The starting design is a nanobody against the KH-like domain of the GTPase Der from Thermoanaerobacter pseudethanolicus. It lies across a mostly helical patch, making most of its contacts through CDR2. All structures and binding changes described here are computed predictions, not laboratory observations.

Target sequence: KRITTGLLNNVLNEAMLMFPPPADKGKPLKVYYTSQVGIKPPSFVVFVNEPELMHFSYLRFIENTLRQNFGFEGVPVVISTRKRG

Starting design: QVQLQESGGGLVQPGGSLRLSCAASGFIVSNYIMSWVRQAPGEGREWVSVIGSIAPLSYYVDSVKGRFTIARDNVKNTLYLLMDSLKSDDTAVYYCAKGVSVDGRLLYDYWGQGTQVTVSS

Here is the predicted structure of the unmutated complex.
Amino acid sequence: KRITTGLLNNVLNEAMLMFPPPADKGKPLKVYYTSQVGIKPPSFVVFVNEPELMHFSYLRFIENTLRQNFGFEGVPVVISTRKRG
Amino acid sequence: QVQLQESGGGLVQPGGSLRLSCAASGFIVSNYIMSWVRQAPGEGREWVSVIGSIAPLSYYVDSVKGRFTIARDNVKNTLYLLMDSLKSDDTAVYYCAKGVSVDGRLLYDYWGQGTQVTVSS
């Protein structure tokens, strides 16, 4: 199943608005956009300012959001983080 | 003029149920992120639940998961909080709040006056 880039990002942006990444000290994580790069299994790349700022718990939040919204319950979902630019 | 009016609170025994309502005027509820926030006596405000506008996903604070359900009725322009298996720790004034995005941050620009929920044996 392939999700349009517009719908994918509208849903994820609202989810991240409701639950932003943890902000301790230092540089905050910025998420620029997400692209679907595969179907079997569903595979996504999250483009960010600094991949080292992506906490495992927040990546799991993104993964769960995708599963709930796009019907991937019980399906392996692959998510990687990449620096933009 | 934007208004939010909560109702449905009251005194219930532990294990009981209540349905809170938040009647909205001056905006369409389904176009906005909407939240329930509660404040127990002598405590700060605690976020309880939120429902999204684009994808109607619902999120809950851990202490109420499986017991509370946030919902909306677009015909009545009303937000609900269905509360089951109530505990004494749920005693609080419950507010509904309208969300707005400002510079990529969720803020609440309008609040109701609140409705009291008291769980006591």
């Amino acid at each position: 199943k392939r999700i349009t880039t517009g719908l994918l990002n509208n849903v994820l942006n609202e989810a991240m608005l409701m639950f932003p990444p943890p902000a301790d000290k230092g540089k905050p994580l910025k998420v620029y956009y997400t692209s679907q790069v595969g179907i079997k299994p569903p595979s996504f790349v999250v483009f960010v300012n600094e991949p080292e700022l992506m906490h495992f718990s927040y990546l799991r939040f993104i993964e769960n959001t995708l599963r709930q919204n796009f019907g991937f319950e019980g399906v392996p979902v692959v998510i990687s983080t990449r620096k933009r630019g | 003029q934007v208004q939010l009016q909560e109702s449905g609170g009251g005194l219930v025994q532990p294990g009981g149920s209540l349905r809170l309502s938040c009647a909205a005027s001056g905006f369409i509820v389904s176009n906005y992120i909407m939240s329930w926030v509660r404040q127990a006596p002598g405590e700060g405000r605690e976020w309880v639940s939120v429902i999204g506008s684009i994808a109607p996903l619902s999120y809950y604070v851990d202490s109420v998961k499986g017991r509370f359900t946030i919902a909306r009725d677009n015909v009545k322009n009303t937000l609900y909080l269905l509360m089951d298996s109530l505990k004494s720790d749920d005693t609080a004034v419950y507010y509904c709040a309208k969300g707005v995005s400002v510079d990529g941050r969720l803020l609440y620009d309008y609040w109701g006056q609140g409705t009291q929920v008291t769980v006591s044996s």

Residues are numbered sequentially along each chain, not by an antibody scheme. The nanobody's Ser53, Ile54 and Ala55 hydrogen-bond to target Glu14, while its Ile33, Val50 and Tyr59 gather around target Met18. Its Trp47 meets target Phe19, and its Ser101 meets target Leu17.

## Round 1: I33R

The nanobody's Ile33, in CDR1, rests against target Glu14, Leu17 and Met18. With arginine there, the design is a far poorer predicted binder, and the start remains the working design. No reliable pose emerges, but a long, charged side chain probably suits this largely nonpolar spot badly, despite the nearby glutamate.

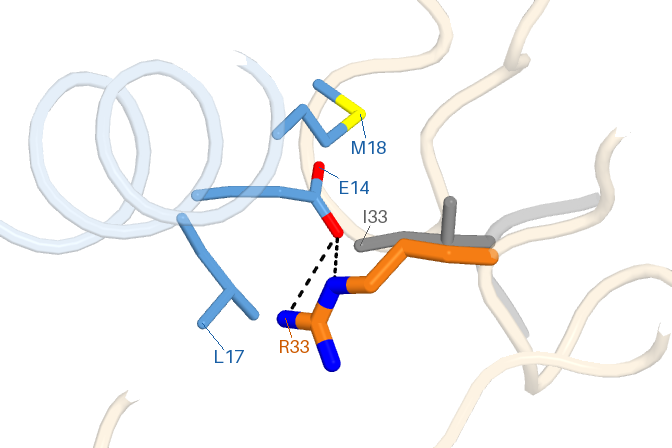
I33R, with the old side chain gray, the new one orange, and target Glu14, Leu17 and Met18 blue. The close-ups each come from a single predicted structure, whose polar contacts are dashed; some don't hold up in repeat predictions, and the text doesn't count them.

## Round 2: I54L+P56I

In CDR2, Ile54 touches target Asn10 and Glu14, while Pro56 has no lasting contact. The double mutant is a better predicted binder and becomes the working design.

Leu54 preserves the old contacts, and Ile56 lies against target Asn69 and hydrogen-bonds to it through the backbone. The nanobody's Leu57 shifts from Asn69 to target Ala15 and Met18. Replacing proline frees a backbone NH and may let the loop resettle, though neither mutation is tested alone.

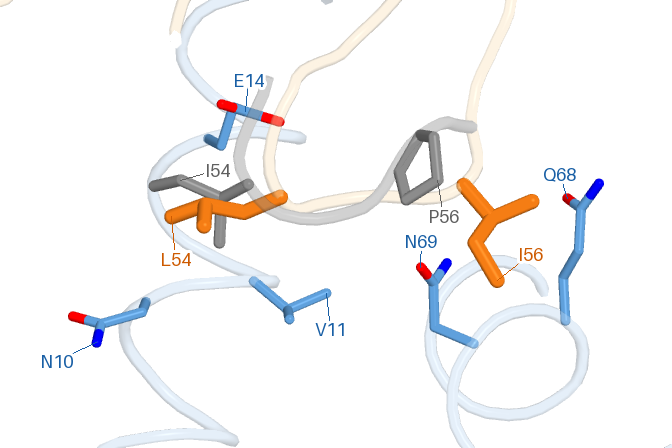
I54L+P56I beside target Asn10, Val11, Glu14, Gln68 and Asn69.

## Round 3: I33F+V50L

Both mutations enlarge side chains that meet target Met18, with Ile33 also reaching Glu14 and Leu17. The result is a much poorer predicted binder and is dropped. Its placement is uncertain, so crowding around Met18 is only a plausible guess.

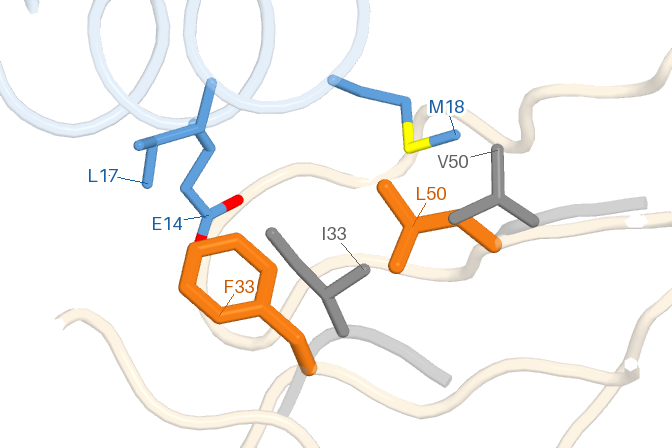
I33F+V50L near target Glu14, Leu17 and Met18.

## Round 4: V50T+L57V

In CDR2, Val50 touches target Met18, and Leu57 touches Ala15 and Met18. Mutating both gives a poorer predicted binder, so the working design stands.

Thr50 still meets Met18, but Val57 turns to target Gln68 and Asn69, and the nanobody's Ala55 and Ile56 lose their backbone hydrogen bonds to the target. Less nonpolar cover over Met18 may unsettle the loop.

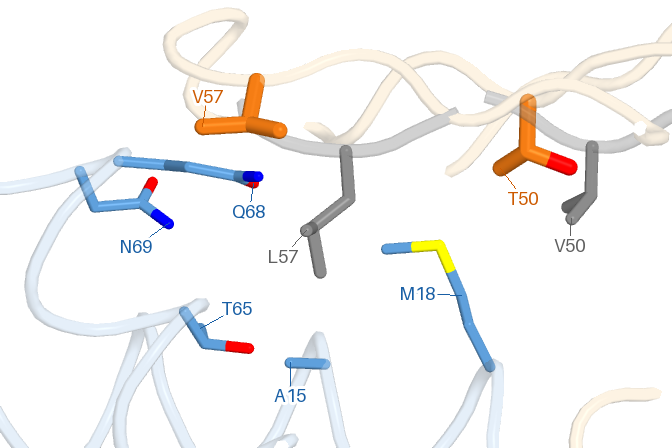
V50T+L57V with target Ala15, Met18, Thr65, Gln68 and Asn69.

## Round 5: S58T

Ser58 of CDR2 makes no consistent contact with the target. The threonine variant is a better predicted binder and is carried forward. Thr58 only grazes target Phe19, but its neighbor Leu57 now presses against that ring. The branched threonine may help indirectly by steadying the backbone.

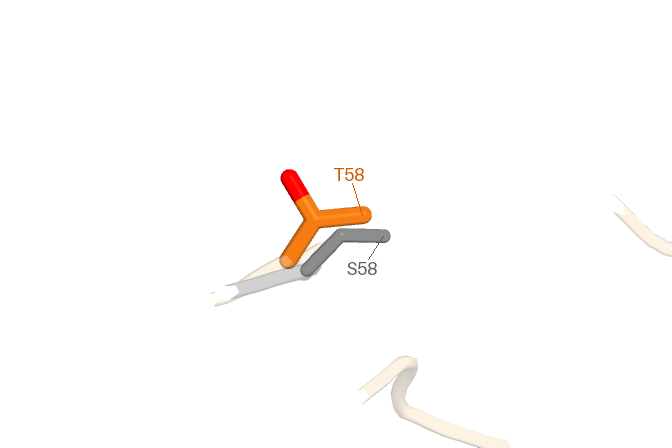
S58T, with no target residue close enough to be drawn.

## Round 6: Y59K+R105Y

Tyr59 of CDR2 leans on target Phe19, and Arg105 of CDR3 brushes target Leu17. As a predicted binder, the double mutant is about level with the working design and is not adopted.

Lys59 keeps the Phe19 contact and hydrogen-bonds to the backbone of target Met18, while Tyr105 remains peripheral. Lysine's carbon chain may stand in for the ring, and the added bond brings no evident net gain.

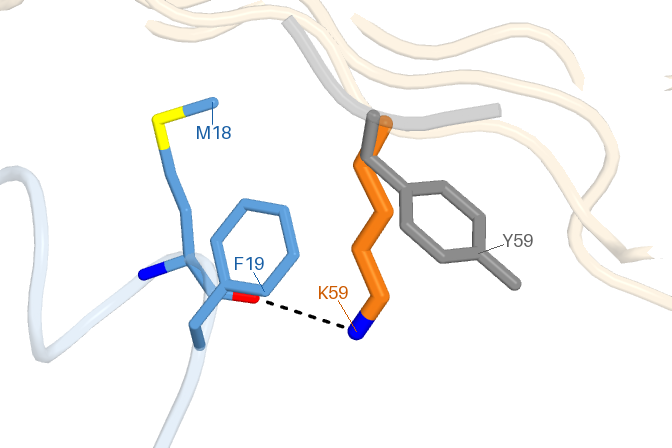
Y59K beside target Met18 and Phe19.

## Round 7: S101I

Ser101 in CDR3 sits against target Leu17. Isoleucine makes the design a poorer predicted binder, and serine stays. Ile101 still touches Leu17, but the nanobody's Ile33 and Leu106 lose it, and Ile33 also loses target Met18. The extra bulk seems to displace useful neighbors.

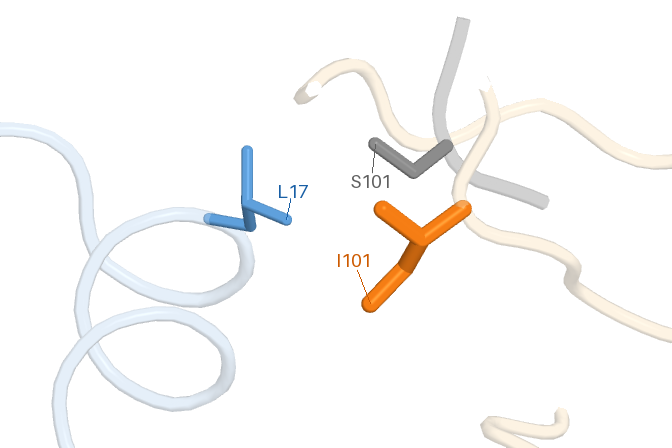
S101I next to target Leu17.

## Round 8: Y59W

Tyr59, the CDR2 residue resting on target Phe19, becomes tryptophan. This variant is a comparable predicted binder, and the working design keeps tyrosine. Trp59 makes the same contact, suggesting that a larger ring has little more to cover.

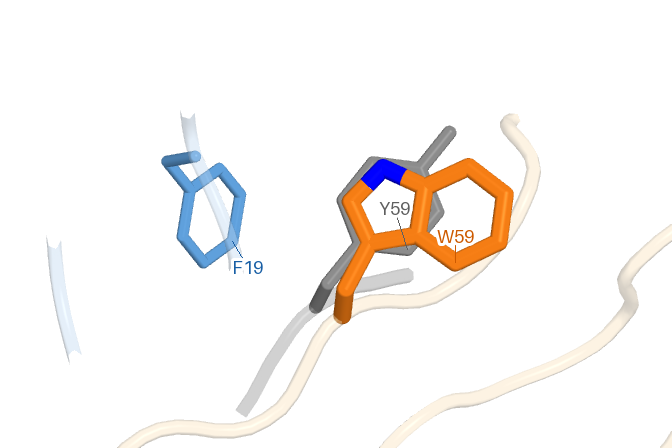
Y59W next to target Phe19.

## Round 9: L57T+T58K

The nanobody's Leu57 now spans target Ala15, Met18, Phe19 and Phe61, while Thr58 just reaches Phe19. Together the mutations yield a far poorer predicted binder and are discarded.

Thr57 only skims target Met18 and Asn69, and Lys58 hardly reaches Gln68. The nanobody's Tyr59 picks up Met18 and Phe61 without making up the difference. Losing leucine's hydrophobic fit is a likely cause, though lysine may contribute.

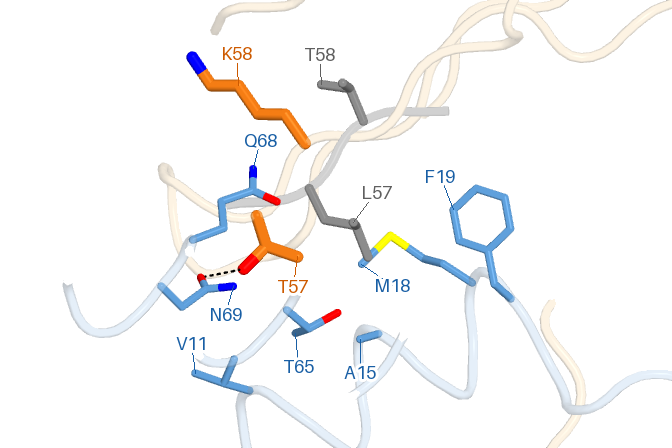
L57T+T58K amid target residues including Ala15, Met18, Phe19, Gln68 and Asn69.

## Round 10: L54N

Leu54 of CDR2 lies along target Asn10 and Glu14, its backbone hydrogen-bonded to the latter. The asparagine variant is a poorer predicted binder and is set aside. Asn54 keeps only a faint touch on Glu14, and the backbone bonds from nanobody positions 54, 55 and 56 disappear. A nonpolar side chain here probably seats the loop so those bonds can form.

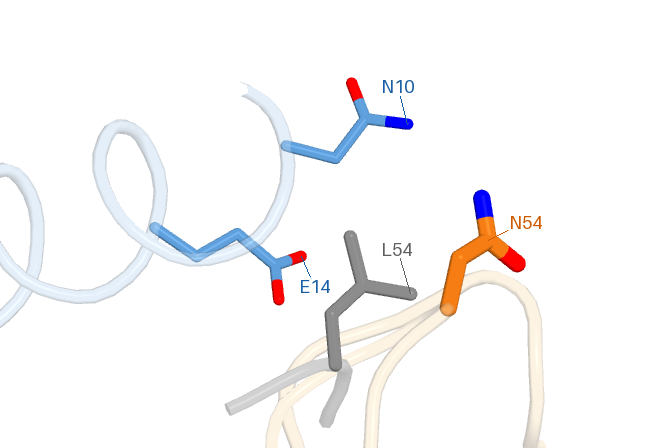
L54N with target Asn10 and Glu14.

## Round 11: L57Y

Tyrosine replaces the CDR2 leucine that covers target Ala15, Met18, Phe19 and Phe61. A poorer predicted binder results, so leucine remains. Tyr57 keeps all those partners but Ala15, while the nanobody's Tyr59 loses Phe19. The flat ring may fit this patch less closely than a branched chain.

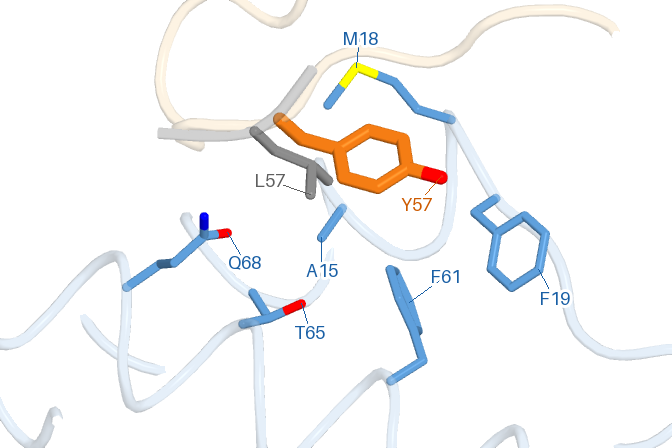
L57Y among target residues including Ala15, Met18, Phe19 and Phe61.

## Round 12: G52A

Gly52 of CDR2 makes only glancing contact with target Glu14 and Met18. Adding a methyl group gives a better predicted binder, which becomes the working design. Ala52 nestles against both residues, although Leu54 no longer presses on Glu14. The methyl likely fills a small gap and may also stiffen the loop.

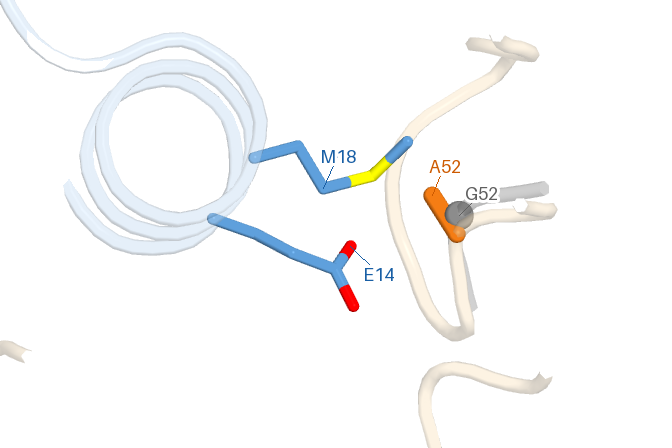
G52A beside target Glu14 and Met18.

## Round 13: T58Y+Y59P

In CDR2, Thr58 lightly touches target Met18 and Phe19, and Tyr59 rests on Phe19. The double mutant is a poorer predicted binder and is not kept.

Pro59 contacts Met18 and Phe19, but Tyr58 finds no stable partner. The nanobody's Leu57 also loses target Phe61, and its Leu54 loses target Val11. Proline may distort the backbone, or threonine's support may be missed.

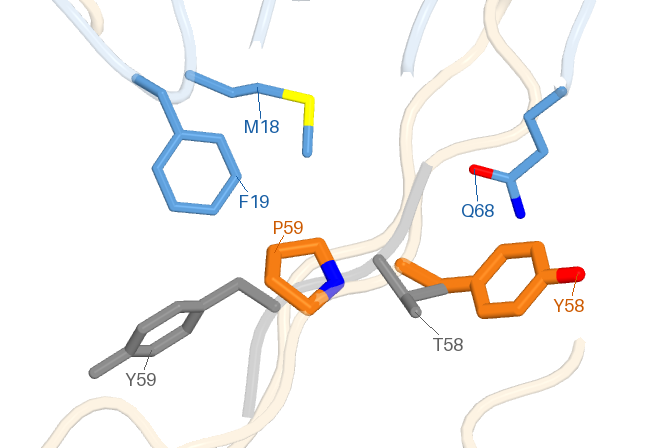
T58Y+Y59P with target Met18, Phe19 and Gln68.

## Round 14: L57Y

This mutation returns with Ala52 in place and Leu57 still covering target Ala15, Met18, Phe19 and Phe61. The variant is a far poorer predicted binder, leaving the working design unchanged.

Tyr57 again misses Ala15, and now the nanobody's Ile33 loses target Leu17 and its Ile56 loses target Gln68. Perhaps the more closely filled interface has less room to accommodate a ring.

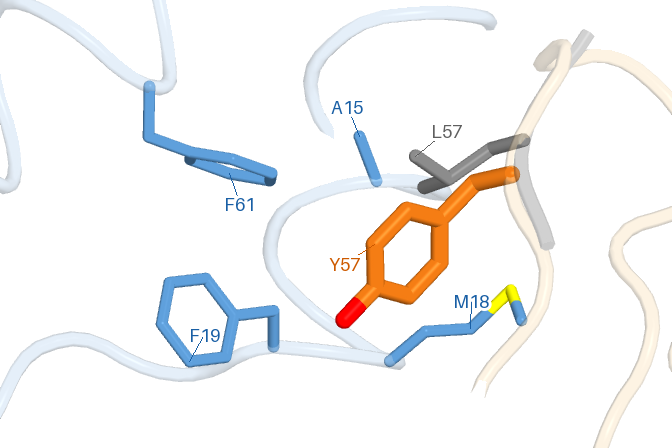
L57Y against target Ala15, Met18, Phe19 and Phe61.

## Round 15: I56T

Ile56 of CDR2 lies across target Gln68 and Asn69, with a backbone hydrogen bond to Asn69. With threonine, the design is a poorer predicted binder, so isoleucine is retained. The bond survives but the packing goes, which suggests that isoleucine's side chain contributes even against polar partners.

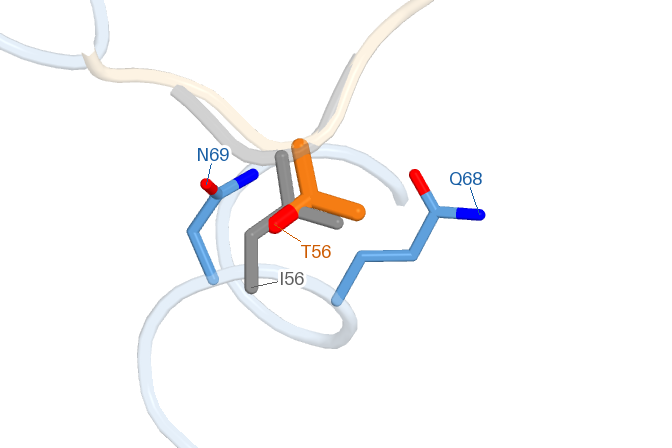
I56T beside target Gln68 and Asn69.

## Round 16: S101W

Ser101, the CDR3 residue against target Leu17, becomes tryptophan. This makes a much poorer predicted binder and is rejected. Trp101 reaches target Glu14 as well as Leu17, but the nanobody's Ile33 loses Leu17. As with isoleucine, bulk here appears to disturb existing contacts.

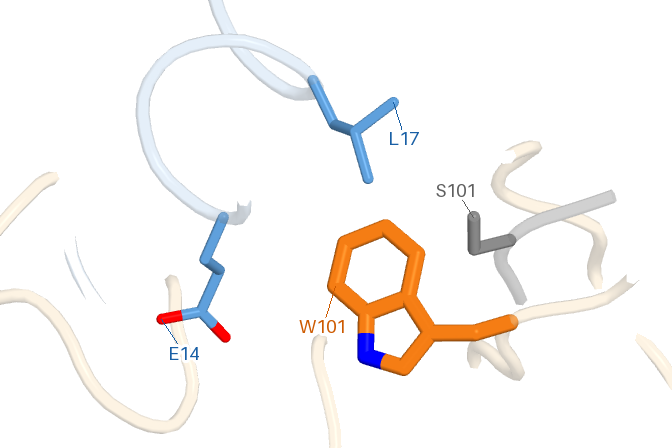
S101W near target Glu14 and Leu17.

## Round 17: I33F+L57W

Aromatic rings replace Ile33, which touches target Glu14, Leu17 and Met18, and Leu57, which touches target Ala15, Met18, Phe19 and Phe61. The outcome is a far poorer predicted binder, and neither mutation is kept. The complex cannot be modelled with confidence, so contacts offer no explanation, though overcrowding would fit earlier rounds.

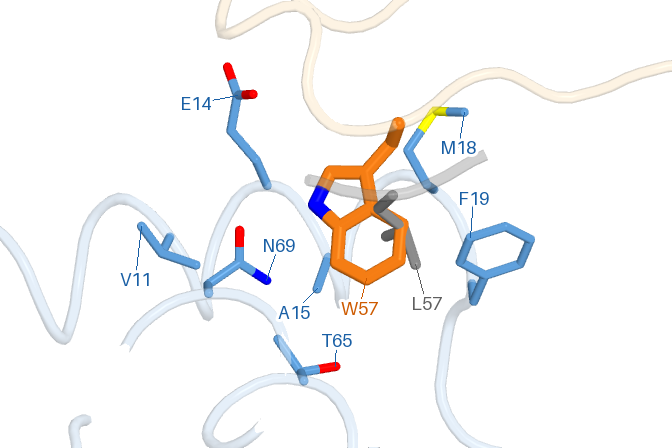
L57W amid target residues including Glu14, Ala15, Met18 and Phe19.

## What the predictions favor

The best design is the one from round 12, carrying G52A+I54L+P56I+S58T. It is a far better predicted binder than the start, and its interface is modelled with confidence.

Final design: QVQLQESGGGLVQPGGSLRLSCAASGFIVSNYIMSWVRQAPGEGREWVSVIASLAILTYYVDSVKGRFTIARDNVKNTLYLLMDSLKSDDTAVYYCAKGVSVDGRLLYDYWGQGTQVTVSS

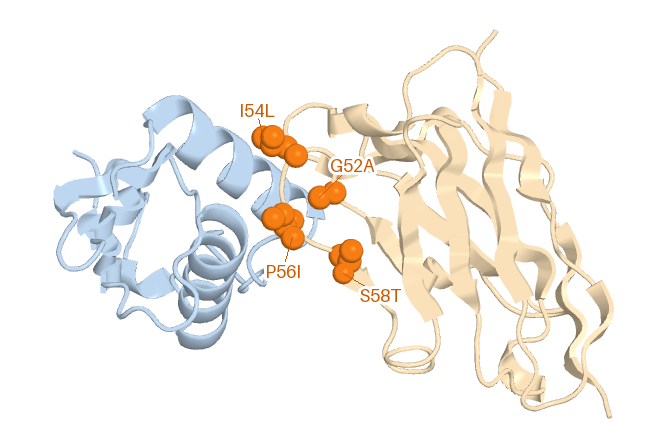
The final complex, with the target pale blue, the nanobody pale orange and the side chains of G52A+I54L+P56I+S58T as orange spheres.

The predictions favor compact nonpolar side chains around target Met18: the nanobody's Ile33, Val50, Ala52, Leu106 and Leu57, the last also covering target Ala15, Phe19 and Phe61. They also favor a CDR2 that hydrogen-bonds to target Glu14 through positions 53 to 55 and to Asn69 through position 56, with leucine at 54, isoleucine at 56 and threonine at 58.

Nanobody position 59, beside target Phe19, appears to accept several long or aromatic side chains, whereas position 101 does best as a small serine. The changes to avoid are bulk at 101, a ring at 57, and small polar replacements at 54 or 56. Arginine at 33 is also disfavored. Phenylalanine at 33, shorter side chains at 57 and proline at 59 look unpromising too, though they are tested only in pairs.